Tuning a nanobody against a bacterial HNH endonuclease

The site on this bacterial HNH endonuclease posed a problem of mixed chemistry. Aromatic and aliphatic side chains, which favor burial, lay among charged and polar groups, which need partners when they lose contact with water. A nanobody had to accommodate both.

Target sequence: MKPFDCDICKQKIQIQDAIVRWHFEKEKKIIDNLQIVHNKLPCNAKGEGEYFNRQLPLNFIYKNMPEFIYYLNRFNLSKKMIKDFVHRIEKDRSYIRRYNVNKKIVKKMIILMEGLE

Starting nanobody: QVQLQESGGGLVQAGGSLRLSCAASGGTSFGYEMAWFRQAPGKAREFAAGIRSYDGRTDYEDSVKGRFTISRDNAKNTMYLQMNSLKPEDTAVYYCAALDGFTSPPDPGAKDYDYWGKGTQVTVSS

Here is the predicted structure of the unmutated complex.
Amino acid sequence: MKPFDCDICKQKIQIQDAIVRWHFEKEKKIIDNLQIVHNKLPCNAKGEGEYFNRQLPLNFIYKNMPEFIYYLNRFNLSKKMIKDFVHRIEKDRSYIRRYNVNKKIVKKMIILMEGLE
Amino acid sequence: QVQLQESGGGLVQAGGSLRLSCAASGGTSFGYEMAWFRQAPGKAREFAAGIRSYDGRTDYEDSVKGRFTISRDNAKNTMYLQMNSLKPEDTAVYYCAALDGFTSPPDPGAKDYDYWGKGTQVTVSS
Repeated sequence: MKPFDCDICKQKIQIQDAIVRWHFEKEKKIIDNLQIVHNKLPCNAKGEGEYFNRQLPLNFIYKNMPEFIYYLNRFNLSKKMIKDFVHRIEKDRSYIRRYNVNKKIVKKMIILMEGLE
Repeated sequence: QVQLQESGGGLVQAGGSLRLSCAASGGTSFGYEMAWFRQAPGKAREFAAGIRSYDGRTDYEDSVKGRFTISRDNAKNTMYLQMNSLKPEDTAVYYCAALDGFTSPPDPGAKDYDYWGKGTQVTVSS
């Protein structure tokens, strides 16, 4: 797994050290921002960061990528942001072949990703 | 929309046991947090027990620790609260709650959870 940049400190992160966090807008039931950051201070600092009110370990998301992409799309994160997120952590579509997931979910993810051209 | 339905409440003598269930429907996201809250008459709703779906970690309010056990059956999409050694002080309406992902910071006030059940009454007699 290749390292990627923390959205806070701009330094490279290993997958096991990262969380993905996002803003869930409760009134509208939408997601409008998503970040990858170190799962340690100061990058994951609490307090004034209530805007990013949801998080999951990147390692867990990576093992369950089709479900996470479906979740992001269900709550209207923009197609561009979904595509950018996927391309940050996976340069090709090998994640589709790695996951033993419902073929219906994988097919929906393929259609979504192909539509992001 | 997630919908939550509690069951298993009732009247029980002090020292007895009850098992609450919370069935979830409506297509929840993976990796969410579920919890039981309780509200005694004239008091604020308080956290009782919680469980994270992605690693199974549990948390308990001090007053129930060692007596209550939270668990989840992913195949049935159902959360359980096993309540043993019940005391009259455990008398309350018990609510099931859920949210997608994990809150940060973890201040689980009642308004932080997105989905709530209607509650089930637990009454513990002397």

Numbering runs sequentially along each chain rather than following an antibody scheme. All structures and outcomes here were computed, and none was checked by experiment. Each mutant was compared with the parent sequence, meaning the best design up to that point. Replacements always refer to the nanobody.

1. Changing tyrosine 54 to proline, serine 104 to methionine and tyrosine 115 to aspartate was predicted to destabilize the complex. In the parent, Tyr54 of CDR2 had rested on target Leu56, Pro57 and Phe60, while in CDR3 Ser104 had hydrogen-bonded to target Gln55 and Tyr115 had grazed target Phe75. No reliable binding mode emerged, and no single replacement could be blamed.

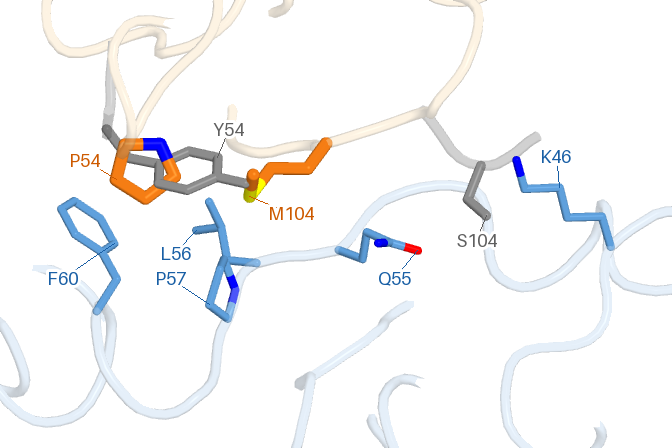
Met104 and Pro54 overlaid on the parent's pose near target Gln55, Leu56 and Phe60, with old side chains gray, new ones orange and target residues blue. Throughout, dashed lines are the polar contacts of just the one model drawn; the discussion ignores those that don't recur across predictions.

2. Replacing threonine 28 with asparagine, in CDR1, destabilized the modelled complex. Thr28 had made no lasting contact and the mutant could not be placed with confidence, so the contacts offered no explanation.

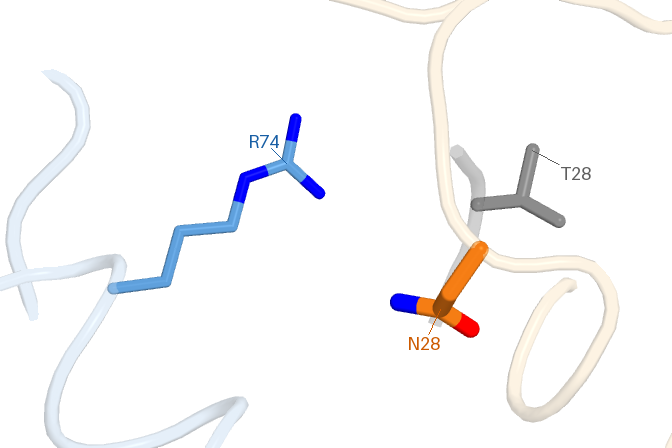
Threonine 28 to asparagine, overlaid on the parent's pose near target Arg74.

3. Aspartate 114 to proline, in CDR3, was predicted to be destabilizing. Asp114 had formed a salt bridge with target Arg54. Proline carries no charge and restricts the backbone, either of which might explain why no dependable pose was found.

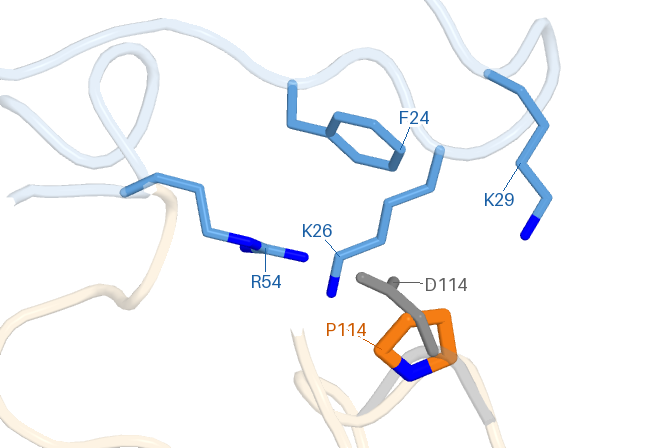
Aspartate 114 to proline, overlaid on the parent's pose near target Lys29 and Arg54.

4. With serine 29 changed to phenylalanine, predicted stability fell. This CDR1 serine had no persistent target partner, and the mutant's placement was uncertain, leaving the cause unclear.

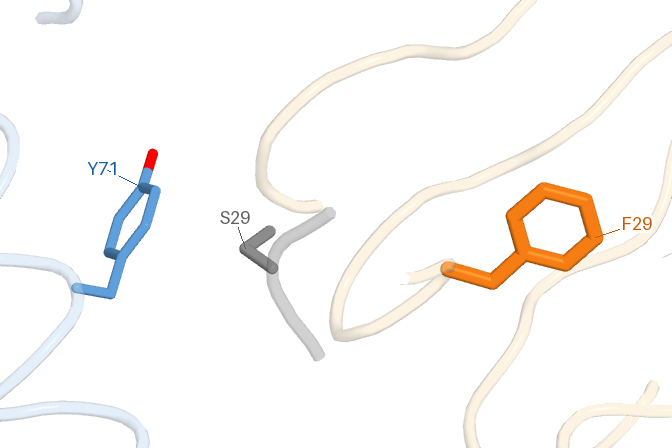
Serine 29 to phenylalanine, overlaid on the parent's pose near target Tyr71.

5. Glycine 101 to valine, in CDR3, was computed to destabilize the complex and yielded no trustworthy pose. Gly101 had brushed target Trp22, Gln55 and Leu56. A branched side chain may have crowded that space or disfavored a backbone shape open to glycine.

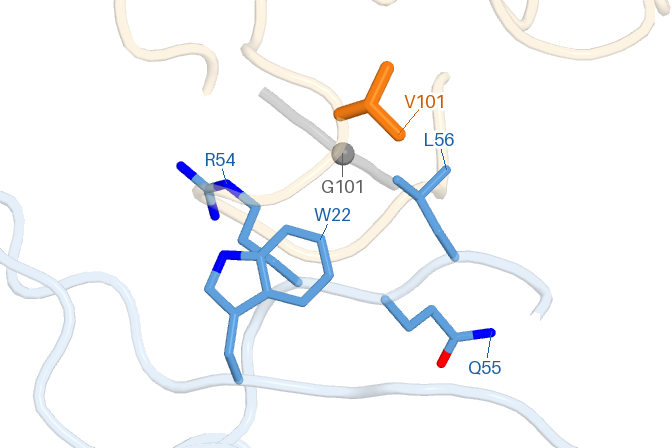
Glycine 101 to valine, overlaid on the parent's pose near target Trp22, Gln55 and Leu56.

6. Combining leucine 99 to aspartate, serine 104 to threonine and proline 106 to aspartate in CDR3 lowered predicted stability. Leu99 had lain against target Arg54 and Pro106 against target Lys46, with Ser104 bonded to target Gln55. Acids might seem natural partners for those basic residues, but arginine and lysine also offer hydrocarbon stems for packing. The mutant had no convincing pose, and the separate effects remained unknown.

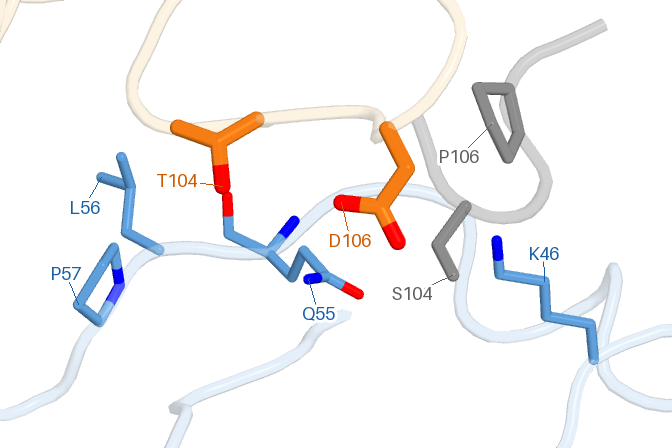
Thr104 and Asp106 overlaid on the parent's pose near target Lys46 and Gln55.

7. Serine 104 to alanine was predicted to destabilize the complex. It removed the hydroxyl from the residue that had hydrogen-bonded to target Gln55, and no secure pose remained, suggesting that a small polar side chain mattered here.

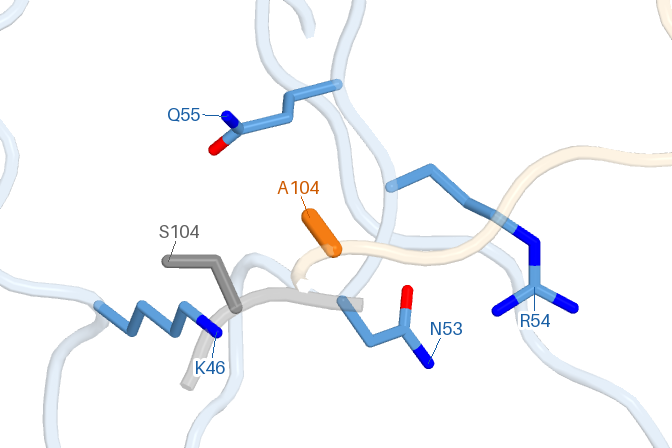
Serine 104 to alanine, with target Lys46, Asn53, Arg54 and Gln55.

8. Changing tyrosine 54 to aspartate proved destabilizing in the model, which could not settle on a binding mode. The ring had covered target Leu56, Pro57 and Phe60, a nonpolar patch that probably could not compensate a carboxylate for losing its water.

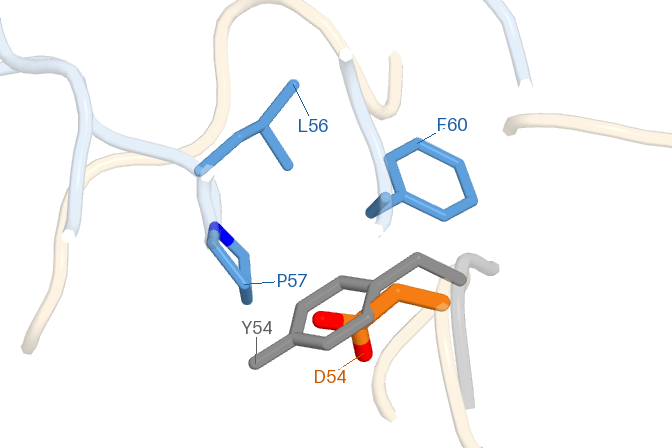
Tyrosine 54 to aspartate, with target Leu56, Pro57 and Phe60.

9. Phenylalanine 102 to serine, in CDR3, was predicted to stabilize the complex, and the mutant became the parent. The ring's packing on target Gln55 disappeared, but the main-chain hydrogen bond to that residue survived. Ser104 gained its own main-chain bond to target Asn53 and packed on target Asn53 and Arg54, although backbone bonds from Asp100 to target Arg54 and Lys111 to target Lys26 were lost. The smaller side chain may have let the loop pair better with the target strand.

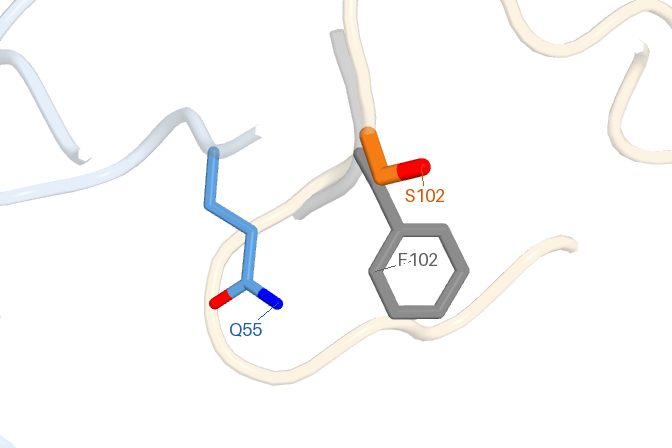
Phenylalanine 102 to serine, beside target Gln55.

10. Replacing aspartate 100 with methionine, in CDR3, strongly stabilized the predicted complex and was carried forward. Asp100 had leaned on target Tyr71, whereas Met100 reached both Tyr71 and Trp22. A flexible, nonpolar chain probably suited these aromatic rings much better than a charge did. Elsewhere, Asp112 gained a backbone bond to target Arg54 and Asp114 met target Phe24, while some packing, including that of Phe30 on target Leu56, was lost.

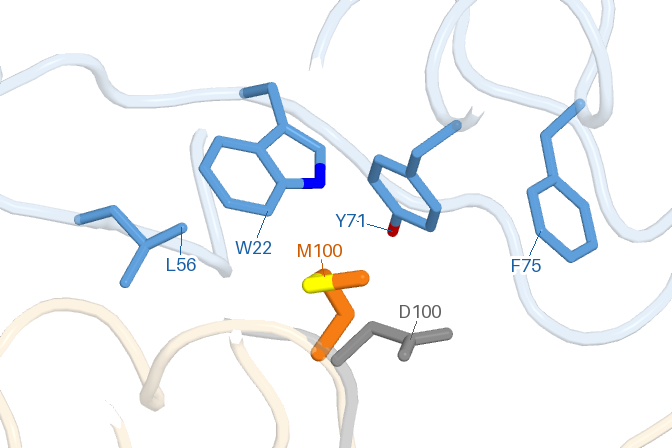
Aspartate 100 to methionine, among target Trp22, Leu56, Tyr71 and Phe75.

11. Together, threonine 28 to asparagine, phenylalanine 30 to glutamate and tyrosine 54 to isoleucine were predicted to stabilize the complex, giving a new parent with a shifted pose. Unlike Thr28, Asn28 packed on target Phe60 and Asn64, hydrogen-bonded to Asn64 and made a backbone bond to target Glu67. Phe30 had touched target Phe60, Asn64, Glu67 and Phe68, but Glu30 kept only Phe60. Ile54 preserved the tyrosine's packing. Tyr32 gained a hydrogen bond to target Glu67, and Ser104 let go of target Gln55. Since Asn28 alone had been unfavorable in mutant 2, its value seemed to depend on its surroundings, and no single replacement could take the credit.

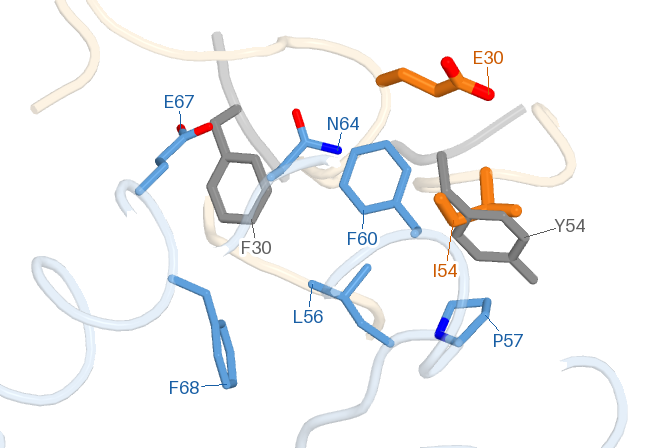
Ile54 and Glu30, with target Leu56, Pro57, Phe60, Asn64, Glu67 and Phe68.

12. Isoleucine 54 to phenylalanine, methionine 100 to aspartate and serine 104 to tryptophan severely destabilized the modelled complex, leaving no credible pose. Ile54 had covered the nonpolar patch, Met100 had nestled among target Trp22, Leu56, Glu67 and Tyr71, and Ser104 had bonded to target Lys46 and Asn53. Restoring the charge at 100 probably hurt, given mutant 10, though the larger side chains at 54 and 104 may have contributed.

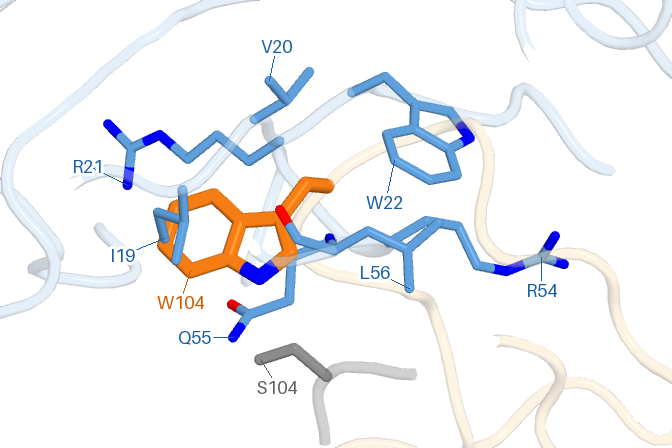
Serine 104 to tryptophan, overlaid on the parent's pose near target Trp22, Arg54 and Gln55.

13. Changing glycine 26, glycine 27 and tyrosine 32 each to serine in CDR1 was predicted to be destabilizing. The glycines had only skimmed target Glu67. Both serines replacing them hydrogen-bonded to it, and Ser27 also bonded to target Asn64. However, Ser32 lost the tyrosine's hold on Glu67, and Asn28 lost its bond to Asn64 and its packing on target Phe60. The new bonds apparently did not repay the losses.

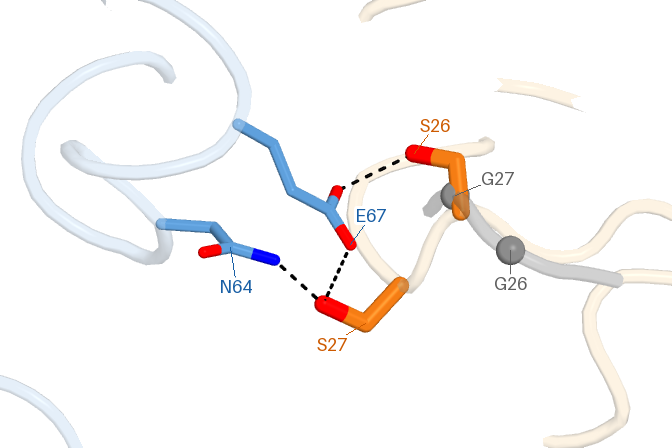
Glycines 26 and 27 to serine, beside target Asn64 and Glu67.

14. Predicted stability dropped with glycine 27 to isoleucine, proline 105 to serine and aspartate 114 to threonine. Ile27, like glycine, hardly reached target Glu67, and in CDR3 Ser105 gave up the proline's packing on target Glu50. Thr114 still touched target Phe75 but could not keep the salt bridge Asp114 had by then formed with target Lys29. Ser104 also lost its bond to target Lys46, so several losses may have added up.

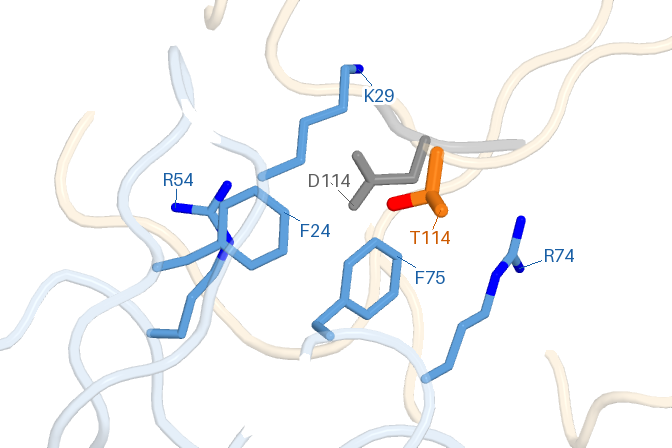
Aspartate 114 to threonine, with target Phe24, Lys29, Arg54, Arg74 and Phe75.

15. Isoleucine 54 to tyrosine, glycine 101 to asparagine and serine 102 to phenylalanine were predicted to destabilize the complex greatly, and no reliable pose was obtained. Besides altering the cover on the nonpolar patch, they added bulk where Gly101 and Ser102 had run alongside target Gln55. Crowding there would fit mutants 5 and 9, but was not isolated.

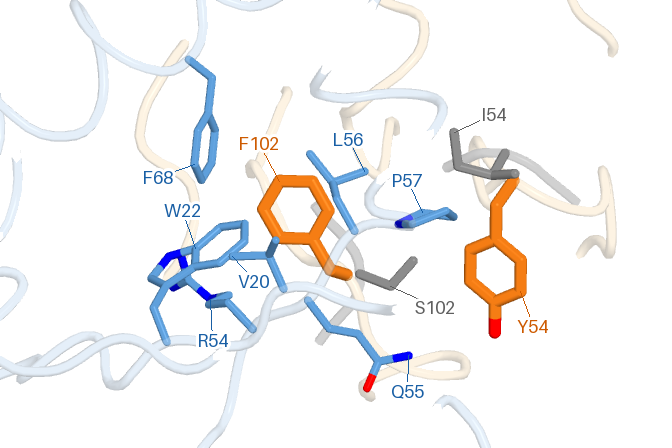
Phe102 and Tyr54 overlaid on the parent's pose near target Trp22, Gln55, Leu56 and Pro57.

16. Asparagine 28 to phenylalanine destabilized the computed complex. Asn28 had engaged target Phe60, Asn64 and Glu67, whereas the ring found no stable partner. Tyr32 and Met100 also stopped packing on Glu67, and gains around Tyr113 to Tyr115 did not compensate. In this pose, the position appeared to favor a compact polar group.

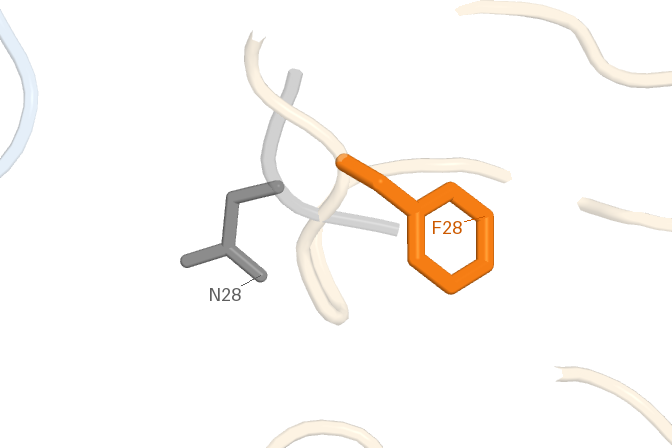
Asparagine 28 to phenylalanine, with the parent laid onto the mutant's pose and no target residue close enough to draw.

17. Asparagine 28 to histidine, isoleucine 54 to tyrosine and serine 102 to threonine were predicted to destabilize the complex. His28 hydrogen-bonded to target Asn64 and Glu67, and Thr102 kept the main-chain bond to target Gln55. But His28 no longer packed on target Phe60, and Tyr54 retained target Pro57 while losing Leu56 and Phe60. Poorer coverage of that patch was a plausible cause.

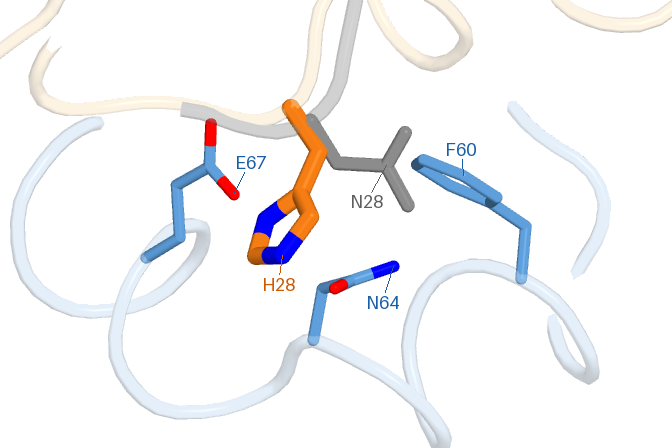
Asparagine 28 to histidine, with target Phe60, Asn64 and Glu67.

The best design was mutant 11, which carried Asn28, Glu30, Ile54, Met100 and Ser102. Its interface was modelled with confidence, and the complex was predicted to be far more stable than the starting one.

Final nanobody: QVQLQESGGGLVQAGGSLRLSCAASGGNSEGYEMAWFRQAPGKAREFAAGIRSIDGRTDYEDSVKGRFTISRDNAKNTMYLQMNSLKPEDTAVYYCAALMGSTSPPDPGAKDYDYWGKGTQVTVSS

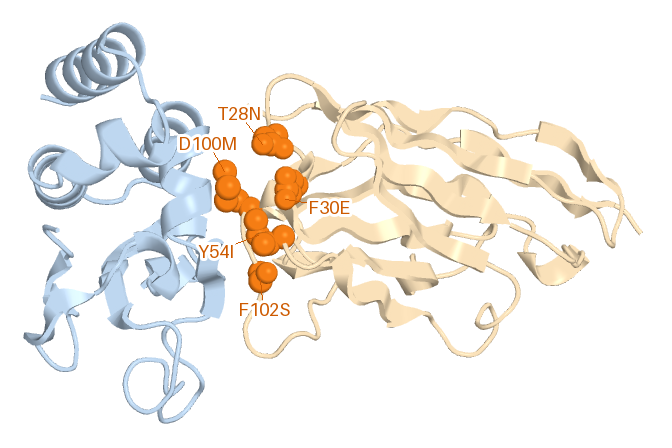
The whole final complex, with the target pale blue, the nanobody pale orange and side chains that differ from the start as orange spheres.

The predictions favored nonpolar side chains at two nanobody positions: methionine at 100, against target Trp22, Leu56 and Tyr71, and a residue such as isoleucine at 54, over target Leu56, Pro57 and Phe60. Along the target strand from Asn53 to Gln55, they favored small residues, with glycine at 101 and serines pairing through their backbones at 102 and 104. Target Asn64 and Glu67 were best served by Asn28 and Tyr32, in the company of Glu30, while Asp112 and Asp114 supplied salt bridges to target Lys26 and Lys29. The predictions argued against aspartate at 54 or 100, bulk at 101 or 102, phenylalanine at 28 or 29, and giving up the hydroxyl at 104 or the acid at 114.